# Tuning a helical minibinder against a SleB domain

The surface this binder covered was a shallow-looking arrangement of helices and loop residues, with leucines and alanine through the middle and polar and charged side chains around them. It belongs to a cell wall hydrolase SleB domain-containing protein from Rhodospirillales. The binder, 64 residues long, met it with two helices and the loop between them.

Target sequence: MHDHPLSEQIDYLARTIYGEARGETDLGKQAVGWVVKNRANRGGWWGDDIVCVCVKPWQFSCWNENDPNRDKLLQVTLDDEVFAKCYSAALLVILDHCPDASVGSTHYHTRSVSPDWAKNKTPVGQIGSHLFYNDIQ

Starting binder: MDEEDEEAYRRIRRELEEVEEVFEIVEGAAKRLRKRRKKSSKFLEEIFPQLSVLASEYNAIERQ

Predicted structure:
Amino acid sequence: MHDHPLSEQIDYLARTIYGEARGETDLGKQAVGWVVKNRANRGGWWGDDIVCVCVKPWQFSCWNENDPNRDKLLQVTLDDEVFAKCYSAALLVILDHCPDASVGSTHYHTRSVSPDWAKNKTPVGQIGSHLFYNDIQ
Amino acid sequence: MDEEDEEAYRRIRRELEEVEEVFEIVEGAAKRLRKRRKKSSKFLEEIFPQLSVLASEYNAIERQ
């Protein structure tokens, strides 16, 4: 069952990419978008579609009420060039019009942090500032 | 036409309408940015071929 229209799925994914990866290359934006889509495809705790995954508490801090970037996240439009690039990445990911640069990943972190879940794991790839993992349970 | 065919047809038509909505959103933004000579209008216009291909695929299926 599909709860959200395509336009809403693209918009939420684009805003999530904007909050998580707006400074990354197009490939890095696509990889983050693919992580969201991979989570949605697995469903379960993650959420059953892209919108649910994006807004699920504790998945993406940019959606938190007290996040300093939240107002900008909610107000940005396609008139903004950076957001337009995030929107394009979201569209390509949702339509399967780009390869999954995250290689099936459901997890990533910036190189500057060392999350406990990444301990003793080898990332499947690095794109820009992010390390991606497709073997986290 | 049986029930499965009618359901598939309605689903394809709904998906086409959703693609057309996205196209109108992007086209509207691209036109506003072009009128104001913003660089991002060109970036948005690069999305149109992707949307056109998808809409054409749905239209072809719908007519079958």

All structures and outcomes here came from computer prediction, not measurement, and real binding may differ. Each design was compared with the baseline, meaning the best design up to that point.

## 1. L54K

L54K gave a predicted loss. Leu54, on the binder's second helix, had rested against target Leu95, and with lysine there the model could not place the binder reliably. A charged tip was probably a poor partner for that hydrocarbon surface. Leucine stayed.

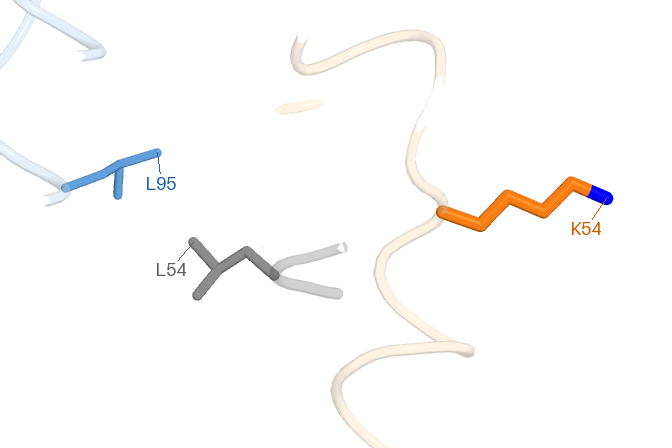
L54K overlaid on the earlier pose near Leu95, with the old side chain gray, the new one orange and target residues blue. Only one of the repeated predictions is pictured each time, with dashes for its possible hydrogen bonds; the text follows the consensus of the predictions, so the two can differ.

## 2. S40N

With S40N, the modelled interaction was essentially unchanged. Ser40, in the binder's loop, lay against target Glu81. Asparagine kept that contact and added hydrogen bonds to the backbone of target Leu78 and Asp79. Those may merely have replaced bonds to water, and the substitution was not kept.

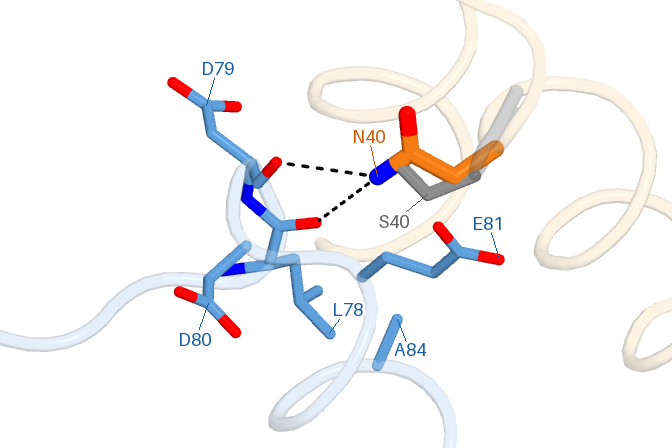
S40N with target Leu78, Asp79, Glu81 and Ala84.

## 3. F43V

F43V produced a predicted gain. Phe43, early in the second helix, had leaned on target Lys85, whereas valine touched both Lys85 and Ala84. The compact side chain may have let the helix settle closer to the small alanine while still meeting the hydrocarbon part of the lysine. Val43 joined the baseline.

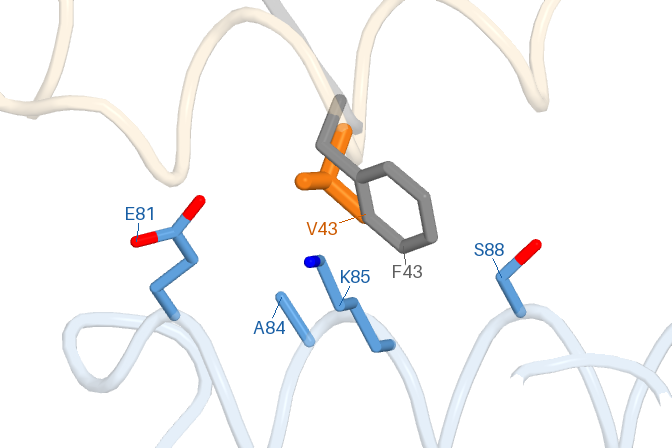
F43V with target Glu81, Ala84, Lys85 and Ser88.

## 4. V26L

The modelled interaction got weaker with V26L. Val26, on the first helix, only grazed target Tyr87, and the longer leucine made firmer contact with it. That extra contact did not explain the loss, though the added bulk might have crowded the space between the proteins. Valine was retained.

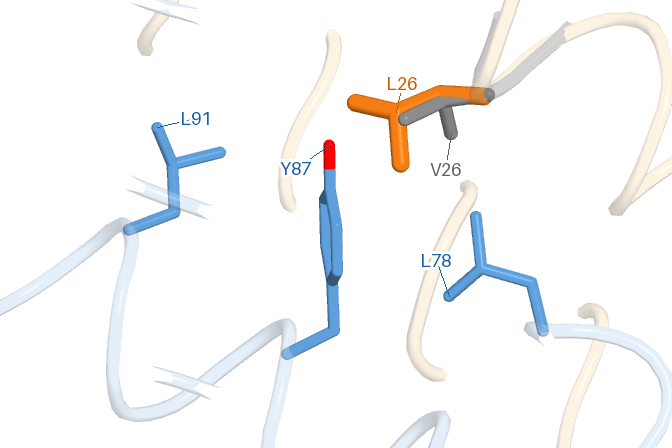
V26L with target Leu78, Tyr87 and Leu91.

## 5. L33D

L33D brought a large predicted loss. Leu33, late in the first helix, had packed against target Asp79, and the variant had no dependable docking position. Aspartate removed nonpolar surface and put one negative charge beside another, so repulsion was a likely cause. The substitution was dropped.

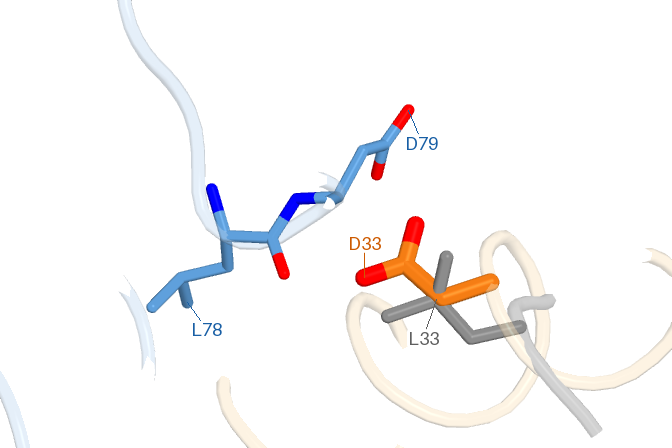
L33D overlaid on the earlier pose near target Leu78 and Asp79.

## 6. E18L

After E18L, the modelled interaction was much weaker. Glu18, on the first helix, lay against target Pro5, and in the starting design it had also hydrogen-bonded to the backbone of target Leu6. With leucine, the binder's placement became uncertain. Leucine cannot accept a hydrogen bond through its side chain, which may have been the problem. Glu18 remained.

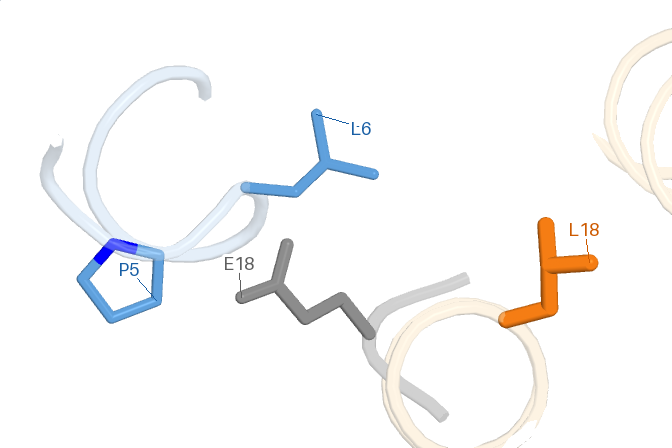
E18L overlaid on the earlier pose near target Pro5 and Leu6.

## 7. R37Y

R37Y made the modelled interaction stronger. Neither arginine nor tyrosine, at the end of the first helix, touched the target consistently. The differences lay elsewhere: binder Ser41 gained a hydrogen bond to target Glu81, binder Gln50 reached target Leu91, and binder Ser40 lost contact with Glu81. Tyrosine probably acted indirectly, by altering how the neighbouring loop sat. Tyr37 was carried forward alongside Val43.

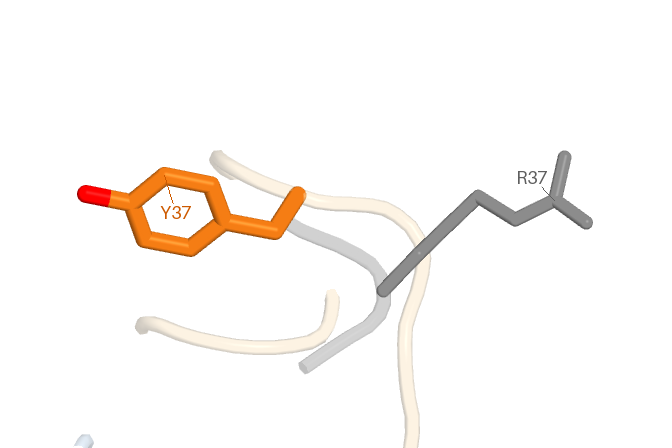
R37Y with the old binder overlaid on the new pose and no target residue near enough to show.

## 8. G28R

A large predicted loss followed G28R. Gly28, in the first helix, had no lasting contact with the target, yet arginine left the model unsure where the binder belonged. The contacts offered no explanation, and glycine stayed.

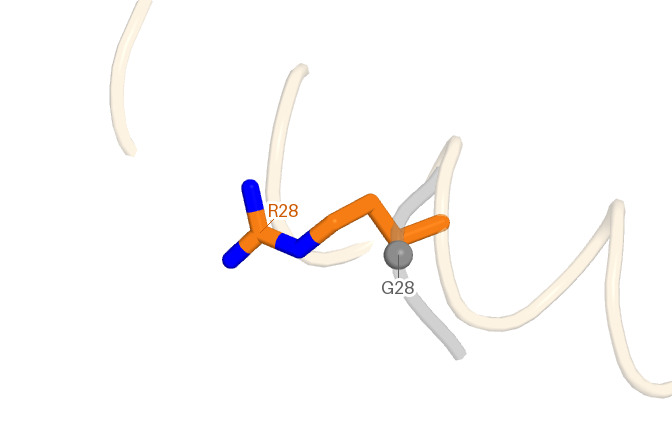
G28R, with no target residue within drawing range.

## 9. S40A

S40A made the modelled interaction much weaker. In this baseline, loop residue Ser40 no longer touched the target steadily, but the alanine variant still yielded no reliable complex. Asparagine had been tolerated here earlier, and like serine it can hydrogen-bond, so the loop may have needed a polar side chain to hold its shape. Serine was kept.

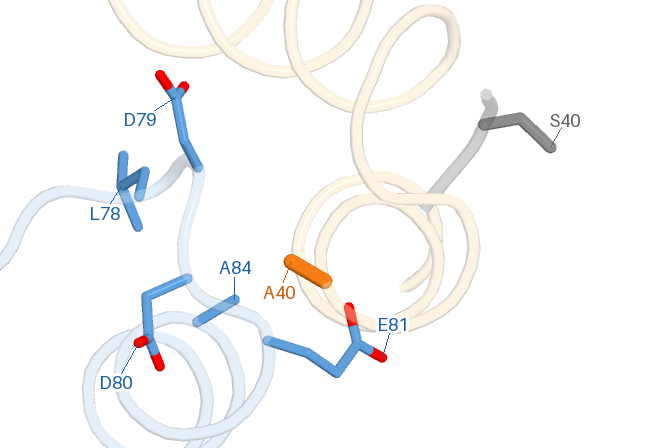
S40A overlaid on the earlier pose near target Leu78, Asp79, Glu81 and Ala84.

## 10. S41W

For S41W, the predicted loss was large. The hydroxyl of Ser41, in the binder's loop, had been hydrogen-bonded to target Glu81, and with tryptophan no convincing arrangement emerged. The bulky ring probably could neither reproduce that short-range bond nor fit the same space. The baseline kept Ser41.

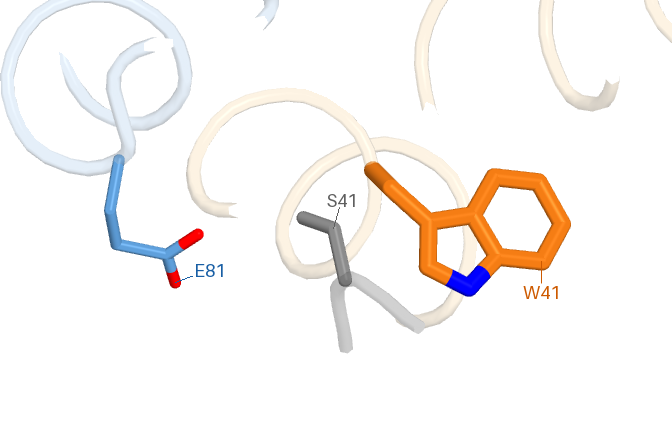
S41W overlaid on the earlier pose near target Glu81.

## 11. V19I

V19I made no appreciable difference to the modelled interaction. Val19, on the first helix, just brushed target Leu6, and isoleucine did the same. The extra carbon apparently found nothing more to cover, so the baseline stood.

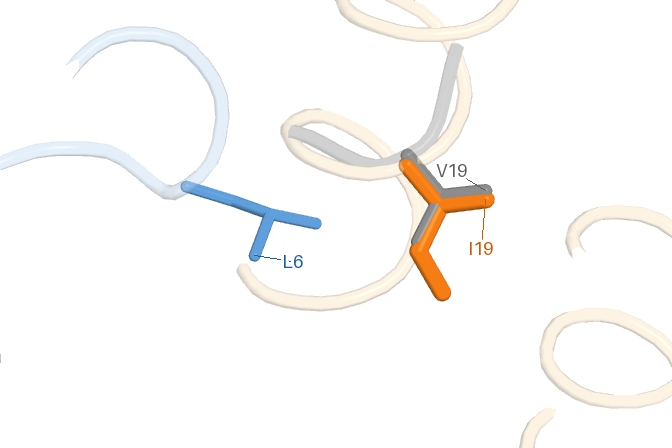
V19I with target Leu6.

## 12. L44R

The modelled interaction weakened sharply with L44R. Leu44, on the second helix, had nestled against target Leu78 and Ala84, and the arginine variant could not be positioned with confidence. Those nonpolar side chains would offer little to compensate for burying a charge, which probably accounted for the loss. Leucine stayed.

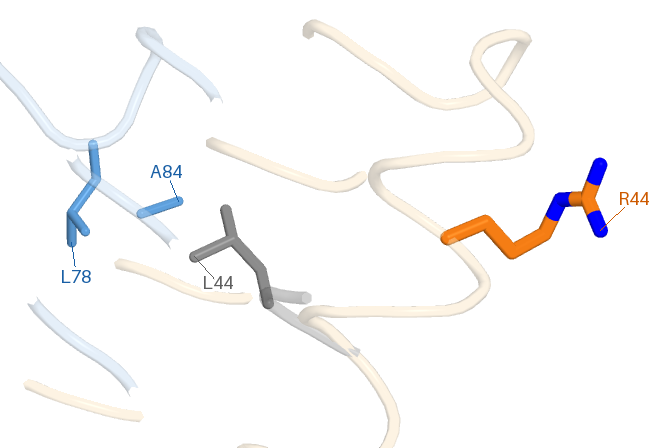
L44R overlaid on the earlier pose near target Leu78 and Ala84.

## 13. L54I

L54I resulted in a large predicted loss. Isoleucine kept the second helix's contact with target Leu95 and added target His97. Further away, binder Glu18 moved from target Pro5 to Leu6, binder Glu21 lost its hydrogen bond to target Ser7, and binder Ser41 lost its bond to target Glu81.

Isoleucine branches nearer the backbone than leucine, which may have nudged the whole binder. Taken with L54K, this suggested that shape mattered here as well as hydrophobicity. Leu54 was retained.

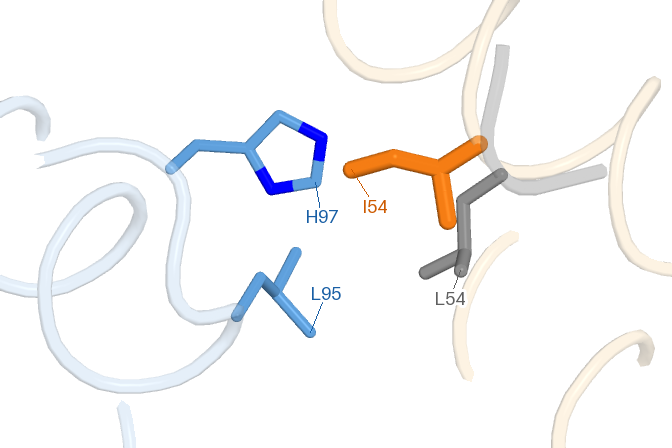
L54I with target Leu95 and His97.

## 14. E18G

With E18G, the modelled interaction got far weaker. Glycine gave up the first helix's contact with target Pro5, and the binder shifted, separating its Ser41 from target Glu81 and its Gln50 from target Leu91. Glycine also tends to loosen helices. Since leucine had fared badly too, the position seemed to need glutamate's combination of reach and a polar tip, and Glu18 stayed.

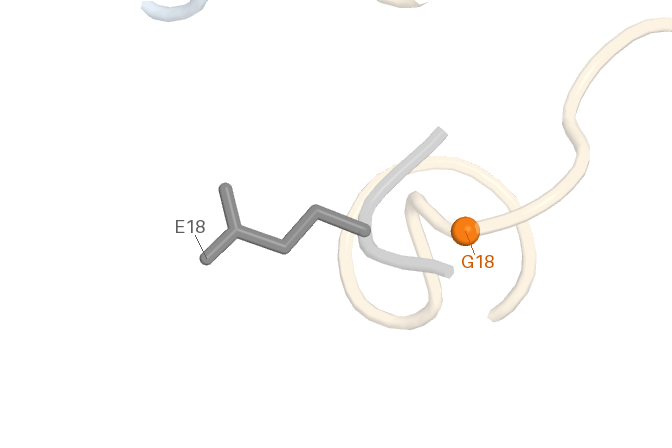
E18G with the old binder overlaid on the new pose and no target residue close enough to draw.

## 15. Q50D

Q50D led to a large predicted loss. Gln50, on the second helix, had lain across target Leu91 and Leu92 and hydrogen-bonded to target His97. With aspartate, no trustworthy docking was found. The shorter side chain would probably have struggled to reach the histidine while bringing a charge close to the leucines. It was not adopted.

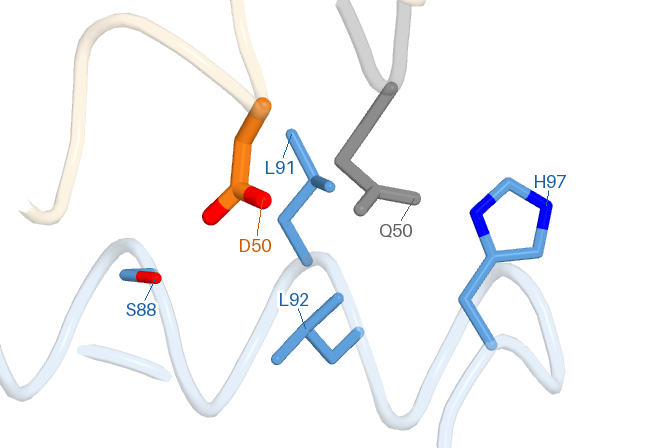
Q50D overlaid on the earlier pose near target Ser88, Leu91, Leu92 and His97.

## 16. F48L

F48L gave a predicted gain. Position 48, on the second helix, made no sustained target contact with either side chain. Binder Glu18 picked up contact with target Leu6, while binder Gln50 came away from target Leu91 and Leu92. The smaller leucine may have adjusted how the binder's helices fitted together, although the contacts alone did not explain the gain. Leu48 joined Tyr37 and Val43 in the baseline.

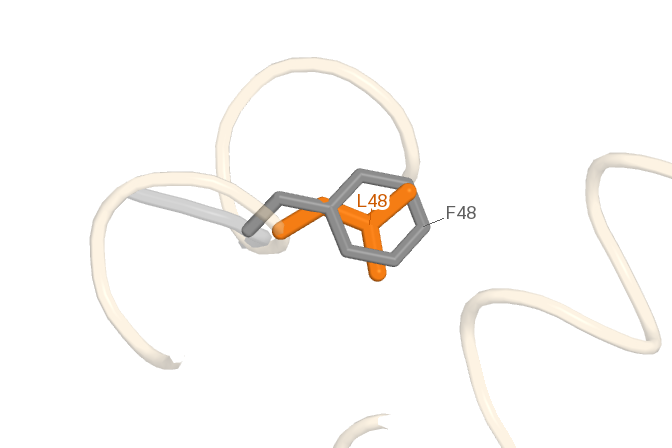
F48L, with no target residue near enough to appear.

## 17. S40A

Tried on the updated baseline, S40A caused a large predicted loss. This time the binder could be placed. Ala40 touched target Asp79, where serine had made no steady contact, and binder Gln50 hydrogen-bonded to target His97. However, the bond from binder Ser41 to target Glu81 disappeared. That fitted the idea that a polar residue at position 40 helped set up the loop, and serine remained.

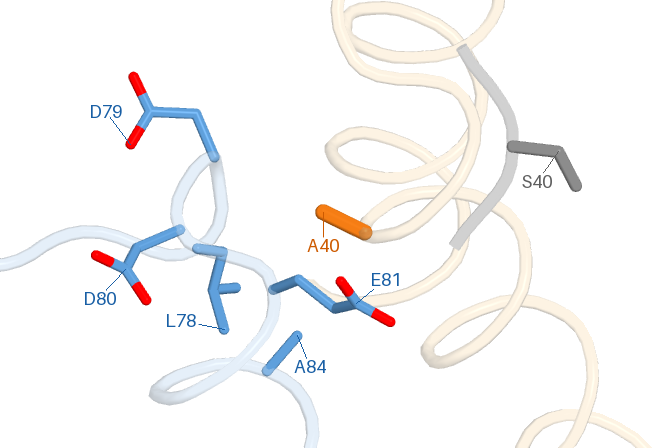
S40A with the old binder overlaid on the new pose, near target Leu78, Asp79, Glu81 and Ala84.

## 18. L44R

L44R, also revisited on this baseline, made the modelled interaction much weaker. Leu44 still sat against target Leu78 and Ala84, and arginine again left the binder's position unresolved. The repeat supported the inference that this pocket favored an uncharged, hydrophobic side chain. Leu44 was kept.

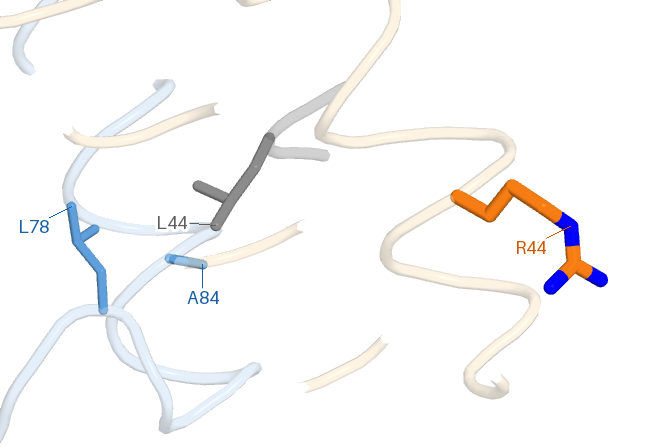
L44R overlaid on the earlier pose beside target Leu78 and Ala84.

## 19. E15L

E15L came with a large predicted loss. Neither residue at this first-helix position held a contact with the target, yet binder Ser41 lost its hydrogen bond to target Glu81 and binder Leu44 parted from target Ala84. How the effect travelled that far was unclear. The substitution was discarded.

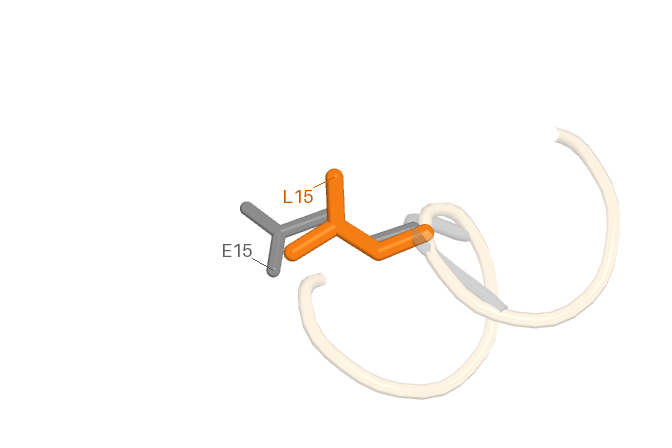
E15L with the old binder overlaid on the new pose and no target residue in drawing range.

## What this target wants from a binder

The best design was design 16, carrying R37Y/F43V/F48L. Its interface was modelled with confidence and represented a large predicted gain over the start.

Final binder: MDEEDEEAYRRIRRELEEVEEVFEIVEGAAKRLRKRYKKSSKVLEEILPQLSVLASEYNAIERQ

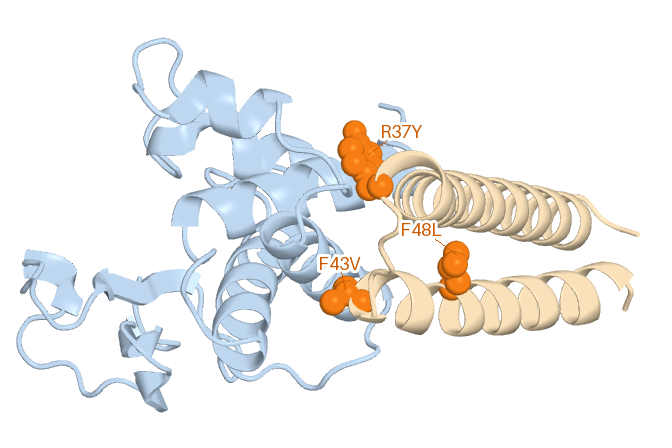
The whole final complex, with the target pale blue, the binder pale orange and the side chains changed from the start as orange spheres.

The predictions favored a well-fitted hydrophobic centre. Binder Val43 covered target Ala84 and Lys85, and did better than phenylalanine. Leucine suited binder position 44, against target Leu78 and Ala84, and position 54, against target Leu95, where even isoleucine was costly. Binder Leu33 lay on target Asp79. Other nonpolar contacts went untested: binder Val22 on target Leu6, Ser7 and Ile10, binder Ala29 on target Leu78, and binder Ile47 and Leu51 on target Leu91.

Around that centre, the predictions favored specific polar residues: glutamate at binder position 18 for target Pro5 and the Leu6 backbone, serine at 41 for target Glu81, and a small polar side chain at 40. Binder Glu21 hydrogen-bonded to target Ser7 and binder Arg32 formed a salt bridge with target Asp79, though neither was varied.

The predictions argued against lysine or arginine facing the target's leucines, aspartate at binder positions 33 and 50, and added bulk at 26 and 41. They also cautioned against treating residues outside the interface as free to change. Tyr37 and Leu48 brought predicted gains, and replacing Glu15 or Gly28 brought large predicted losses, although none of these residues touched the target steadily.